Interviewer: The target is the VRR-NUC domain-containing protein from an uncultured Caudovirales phage.

Its sequence is: MLESKIQTSCINHAKKNGWYCCKTIKVSVSGFPDLIMLKNGVCLFVEFKTIKGVQSELQKHQQKLLENQGFKYYLIRSLKEFKEIVLLL

The starting minibinder is: SLMEERVSIMIKFAKKARKGKFQQSTAVNILKALAVKMKRYAKRNRSRSMLRIVVKLRAARKRLAKKSGKEAKRILAKIIKLLKRYRKLVRALQ

The two are predicted to dock like this:
């Protein structure tokens, strides 16, 4: 399944569950996560990959920087996985 | 029940993380969020046994966040055991 189809379906699910979703299209840094999710003062960062997809070194770097600032970062490989994670949040 | 489903999902993710098939930082983050819900559930049901498990689970999560390799795998095994005990108590309420 294409990464873009995973992303679209996950965003639709998140919106149904009350999350404000903002796709990152152009940012000043390389490797920034694909999606920002906001709800009730909570800000989450989401990176989408296929089942076999691997984070680039730039993506890993951005994950570390964001986590060092106290934000939650999620690596998502399927709609099923995403739905399960959202249920726990 | 919803709590039983949530705990079962968390067990699955913890098992995957222990096998290296799920990012550990993601498992730590979702466990932190779930533990808040587990504490509220335990309080609603007046279960000291559930509350004691949540205390141990939160401590194990904190340690897991600082560890890797074999030590992280041992902590994940403890987390799975605690989650299974909690789930047994949830099932007993139904």
């Amino acid at each position: 399944m294409l990464e873009s189809k995973i992303q679209t379906s996950c965003i639709n699910h998140a919106k149904k569950n009350g999350w404000y979703c903002c796709k990152t299209i152009k940012v000043s840094v390389s490797g920034f996560p694909d999606l920002i999710m906001l709800k009730n003062g909570v800000c989450l960062f989401v990176e989408f990959k296929t089942i076999k997809g691997v984070q680039s070194e730039l993506q890993k770097h951005q994950q570390k920087l964001l986590e060092n600032q106290g934000f939650k970062y999620y690596l998502i490989r399927s709609l099923k996985e995403f739905k399960e994670i959202v249920l726990l949040l | 029940s919803l709590m039983e489903e949530r705990v079962s999902i968390m067990i699955k993710f913890a098992k995957k993380a222990r096998k290296g098939k799920f990012q550990q930082s993601t498992a730590v983050n979702i466990l932190k969020a779930l533990a808040v819900k587990m504490k509220r559930y335990a309080k609603r049901n007046r279960s000291r046994s559930m509350l004691r498990i949540v205390v141990k689970l939160r401590a194990a999560r904190k340690r897991l966040a600082k560890k890797s390799g074999k030590e992280a795998k041992r902590i994940l095994a403890k987390i799975i055991k605690l989650l299974k005990r909690y789930r047994k108590l949830v099932r007993a309420l139904q």

Designer: All the structures and binding outcomes we discuss are computed predictions, not measurements.

Interviewer: Can the binder replacements I9L and K37G be regarded as beneficial for engaging the target?

Designer: No, they are predicted to be detrimental. On the binder's first helix, L9 meets target E84 and L88 as isoleucine does. On its second helix, glycine gives up the packing and backbone hydrogen bond that K37 makes with target L89, and binder M10 also loses target L88. Those losses, plus glycine's tendency to loosen helices, may explain the decline. The starting design remains the running best.

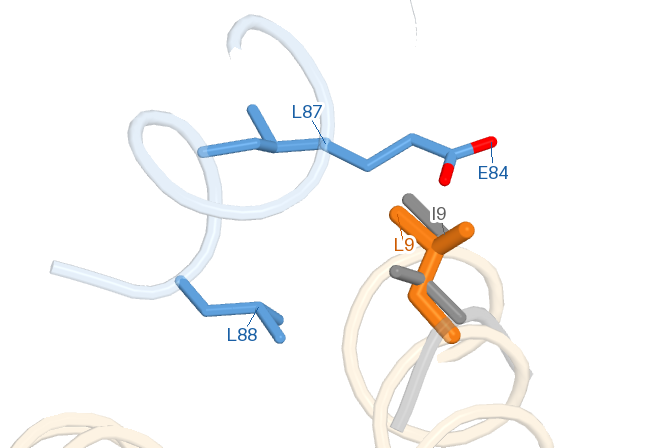
Binder I9L beside target E84, L87 and L88, with the old side chain gray, the new one orange and target residues blue. Dashes in these pictures mark polar contacts in a single prediction; a bond that most other predictions lack is treated as absent in the text.

Interviewer: Does combining R6Y, I30L and L34V hurt binding?

Designer: No, it is predicted to help, and this design becomes the running best. Y6 still lies against target L87 and L88, though without arginine's hydrogen bond to the L87 backbone. L30 trades target Y74 for L89 while keeping I85 and L88, and the smaller V34 still reaches L88. The fit around this hydrophobic patch may be better, but some neighboring contacts disappear, and no single replacement can take the credit.

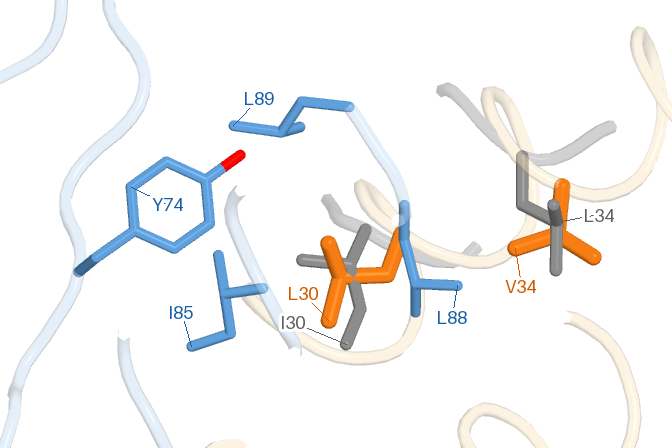
Binder I30L and L34V with target Y74, I85, L88 and L89.

Interviewer: I'm tempted to drop the design with F13Y and L30F. Would I miss a better binder?

Designer: No, drop it; predicted binding declines sharply. On the first helix, Y13 gains a hydrogen bond to target E84 but leaves E81. F30 touches the same residues as leucine, while binder Q23 loses its hydrogen bond to target Q63. The added bulk may shift the binder enough to disturb contacts farther away.

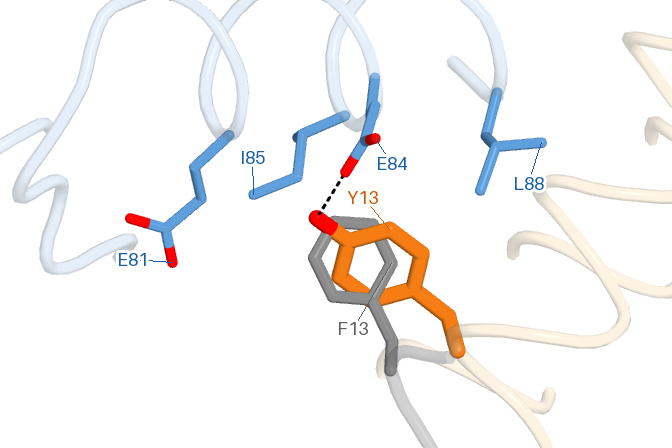
Binder F13Y among target E81, E84, I85 and L88.

Interviewer: With N29Y and V34L, does the binder become less sticky toward the target?

Designer: Yes, it is modelled as less sticky, so neither is kept. Both sit on the second helix. Y29 rests against target K72 as asparagine does, but L34, despite being longer than valine, only grazes target L88. Binder K37 actually gains hydrogen bonds to the target backbone, so the contacts don't readily explain the decline.

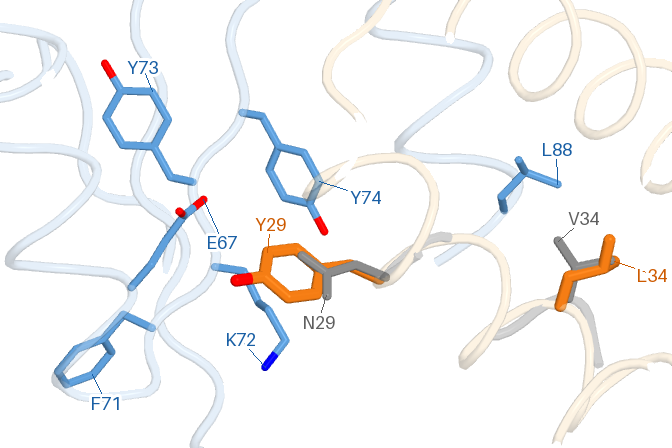
Binder N29Y and V34L with target K72, Y73, Y74 and L88.

Interviewer: Is a design with E5V and V34Y likely to gain or lose affinity?

Designer: It is expected to lose a great deal. In the running best, binder E5 leans on target L87 and binder V34 on L88. The new design has no reliable placement on the target, so its contacts are unknown. Tyrosine may be too large for the space valine fills, consistent with the setback involving L34, though E5V could also contribute.

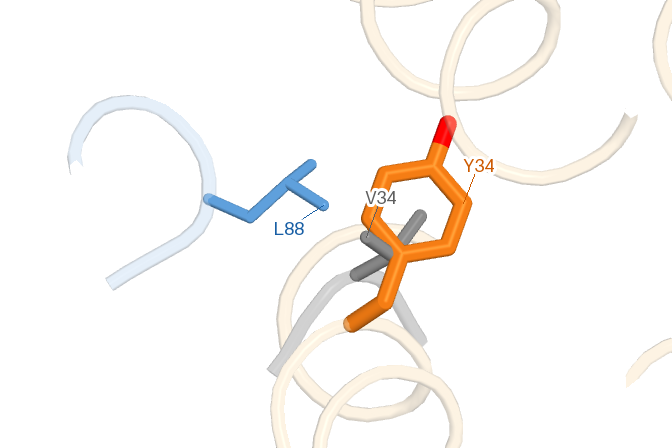
Binder V34Y with target L88.

Interviewer: Would I9R with N29M be a step backward?

Designer: Yes, predicted binding worsens greatly, and no dependable bound arrangement emerges. Binder I9 normally covers target E84 and L88, while binder N29 touches target K72. Arginine might in principle pair with the glutamate, but it also brings a charge beside the leucine, which may be costly. Methionine, meanwhile, removes a polar amide.

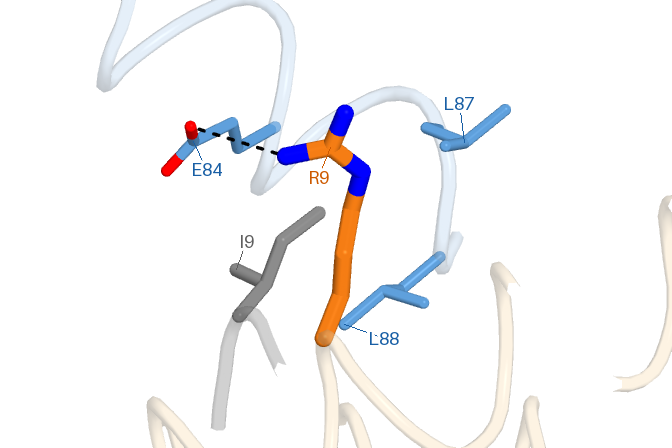
Binder I9R with target E84, L87 and L88.

Interviewer: Can I9F with F22Y be considered beneficial?

Designer: No, the prediction is strongly detrimental. F9 contacts target L87 and L88 instead of E84 and L88. In the binder's loop, Y22 leaves target I85 for E81 and hydrogen bonds to E84. Binder E5 and Y6 both lose their packing against target L87, suggesting that the ring at position 9 displaces its neighbors.

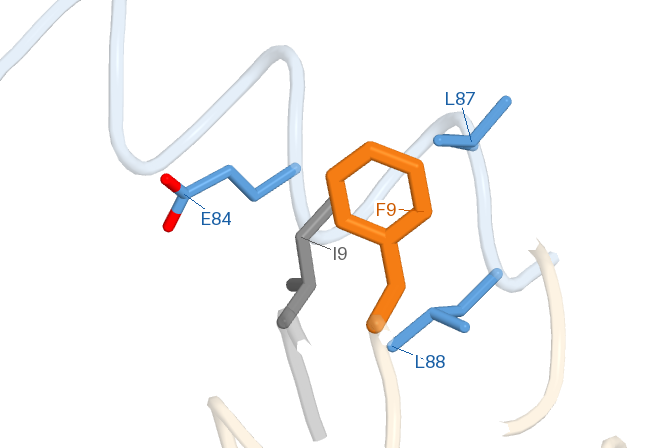
Binder I9F with target E84, L87 and L88.

Interviewer: Do L30A and K32E hurt binding?

Designer: No, they help in the prediction, and both enter the running best. On the second helix, K32 has no stable partner, whereas E32 forms a salt bridge with target K72. A30 gives up leucine's packing and only brushes target Y74 and L88, but binder T26 and N29 gain hydrogen bonds to the backbone of target L75 and Y73, respectively. A smaller side chain and a complementary charge may together let this helix settle against the target's strand.

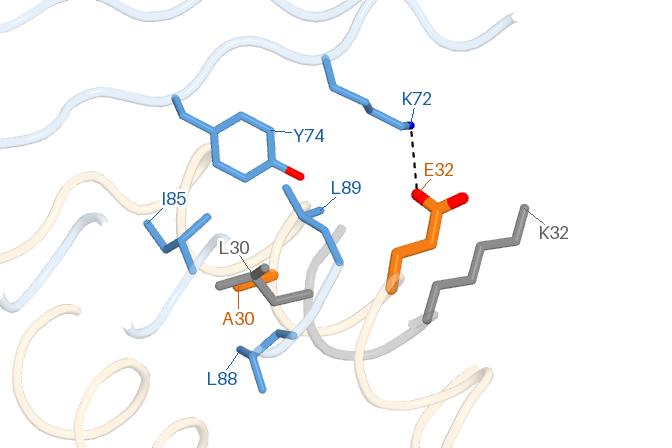
Binder L30A and K32E with target K72, Y74, I85, L88 and L89.

Interviewer: If I set aside the combination of K12Y, F13K and N29M, would I miss a better binder?

Designer: No, computed binding falls steeply, leaving no trustworthy pose. The replacements remove K12's salt bridge with target E84, the F13 ring that covers target E84, I85 and L88, and the N29 amide that bonds to the target's Y73 backbone. Lysine probably suits that largely hydrophobic site poorly, but any of these losses could matter.

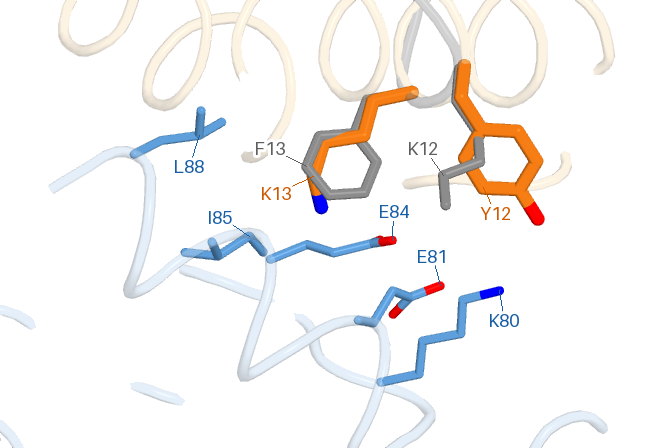
Binder F13K and K12Y laid onto the earlier design's pose, with target K80, E81, E84, I85 and L88.

Interviewer: With Y6K and R61W, does the binder become less sticky?

Designer: No, it is predicted to become stickier, making this the running best. K6 keeps tyrosine's contacts with target L87 and L88, presumably through its hydrocarbon stem. On the binder's third helix, R61 sits near the similarly charged target K72, while W61 makes no lasting contact. Relief of that repulsion is a plausible contributor. Binder F13 also regains target E81, and binder K37 hydrogen bonds to the target's L89 backbone.

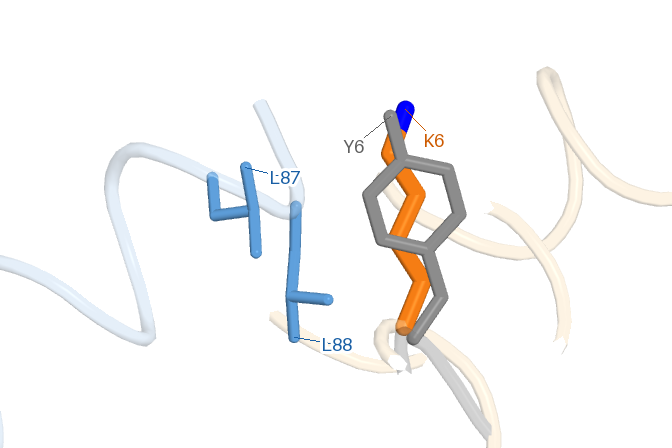
Binder Y6K with target L87 and L88.

Interviewer: How would you assess F13M, Q23V and E32K together: a gain or a loss of affinity?

Designer: A large predicted loss. M13 only skims the target surface that phenylalanine covers. In the loop, V23 keeps contact with target L75 but cannot make glutamine's hydrogen bonds to Q55 and Q63. K32 still touches target K72, but like charges replace the salt bridge. Packing, hydrogen bonding and charge pairing all suffer, so the blame can't be divided.

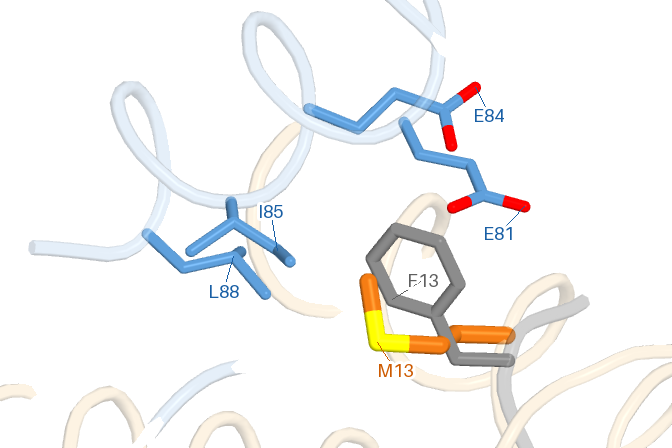
Binder F13M with target E81, E84, I85 and L88.

Interviewer: Would F13N, Q23L and A33L set this binder back?

Designer: Yes, modelled binding is far worse, and the binder's position becomes uncertain. N13 lacks phenylalanine's broad nonpolar face for target I85 and L88, and the L23 side chain cannot hydrogen bond to target Q55 or Q63. L33 adds bulk where alanine already meets target L89. Each could plausibly contribute.

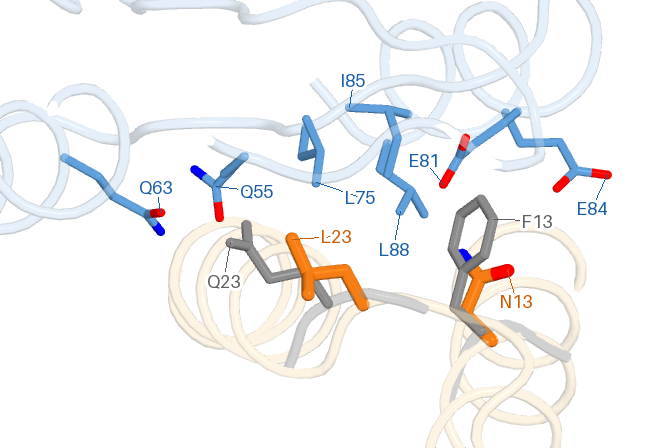
Binder F13N and Q23L with target Q55, Q63, L75, E81, E84, I85 and L88.

Interviewer: Can K6R with F22M be regarded as beneficial?

Designer: No, the pair is predicted to be inconsequential, so the running best keeps K6 and F22. R6 retains target L87 and L88 and adds a hydrogen bond to the L87 backbone, while M22 meets target E81 as phenylalanine does. Binder K16 gains a salt bridge with target E81, but binder K37 loses its bond to target L89. These exchanges may roughly cancel.

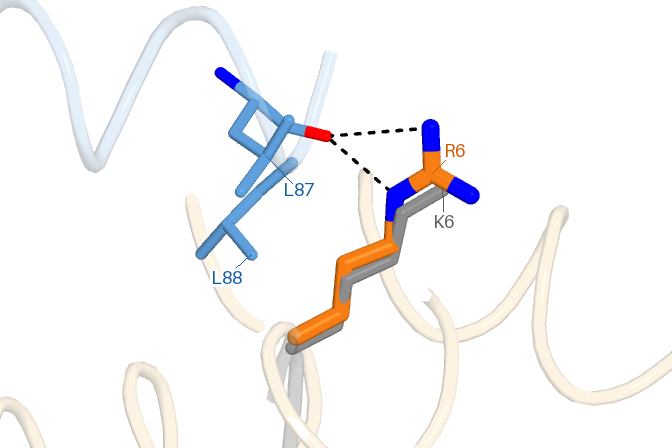
Binder K6R with target L87 and L88.

Interviewer: Does pairing I9N with Q23S hurt binding?

Designer: Yes, it hurts predicted binding badly, and no convincing complex forms. Asparagine puts a polar group where I9 lies against target E84 and L88. Serine can hydrogen bond, but it may be too short to reach target Q55 and Q63 as binder Q23 does.

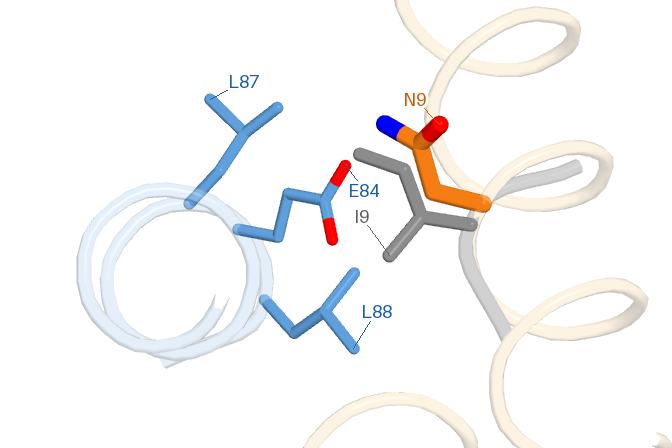
Binder I9N laid onto the earlier design's pose, with target E84, L87 and L88.

Interviewer: Suppose I drop the design with K6F, Q23R and A33V. Am I missing a better binder?

Designer: No, expected binding declines greatly, with a pose too uncertain to read. F6 replaces a flexible contact with target L87 and L88, although the earlier Y6 suggests a ring can fit there. Likelier problems are the long, charged R23 at target Q55 and Q63, and the branched V33 beside target L89, but neither is tested alone.

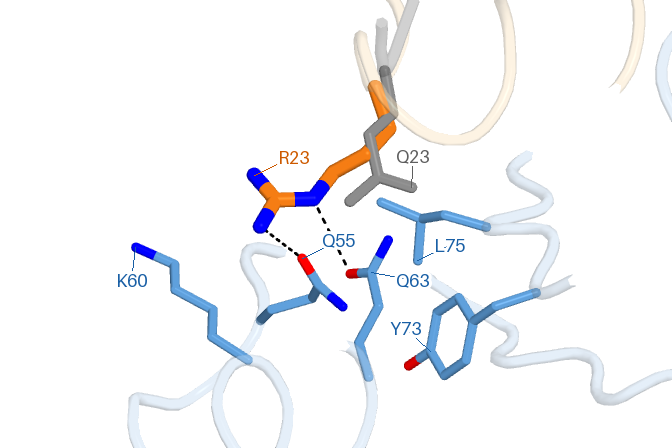
Binder Q23R with target Q55, K60, Q63, Y73 and L75.

Interviewer: Are M10F and A33I likely to raise or lower affinity?

Designer: They are predicted to lower it greatly, again without a reliable pose. In the running best, binder M10 makes only glancing contact with target L88, and binder A33 sits against target L89. Both replacements are bulkier, so they may crowd this patch despite matching its hydrophobic character.

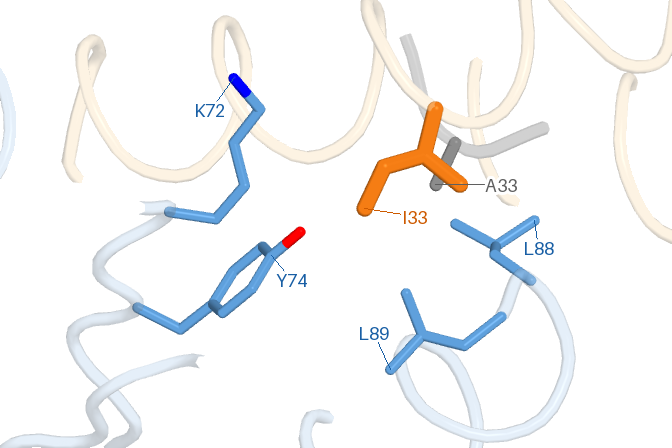
Binder A33I with target K72, Y74, L88 and L89.

Interviewer: Which design comes out best overall?

Designer: The one carrying R6K, I30A, K32E, L34V and R61W relative to the start. It is predicted to bind far better than the starting design, and its interface is modelled with confidence.

Its sequence is: SLMEEKVSIMIKFAKKARKGKFQQSTAVNALEAVAVKMKRYAKRNRSRSMLRIVVKLRAAWKRLAKKSGKEAKRILAKIIKLLKRYRKLVRALQ

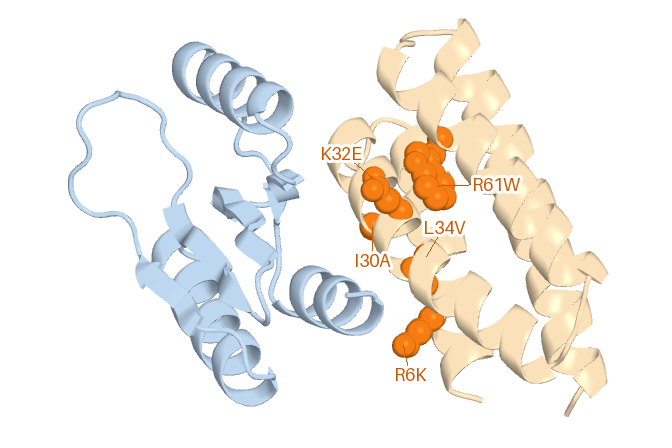
The whole final complex, with the target pale blue, the binder pale orange and side chains that differ from the start as orange spheres.

Interviewer: So what does this target want from a binder?

Designer: The predictions favor closely fitted hydrophobic packing around target I85, L87, L88 and L89. On the binder, that means isoleucine at 9, phenylalanine at 13, alanine at 30 and 33, and valine at 34. Position 6 is more tolerant, with lysine, arginine and tyrosine all reaching the patch.

Around that core, they favor specific polar partners: binder Q23 for target Q55 and Q63, binder T26 and N29 for the target's strand backbone, and binder K37 for the backbone of target L89. Binder K12 and E32 supply opposite charges to target E84 and K72, respectively.

They disfavor positive charge near target K72, extra bulk at binder positions 30, 33 and 34, and the replacements tried for I9, F13, Q23 and N29. Because every design changes several residues at once, these preferences are inferred from recurring patterns.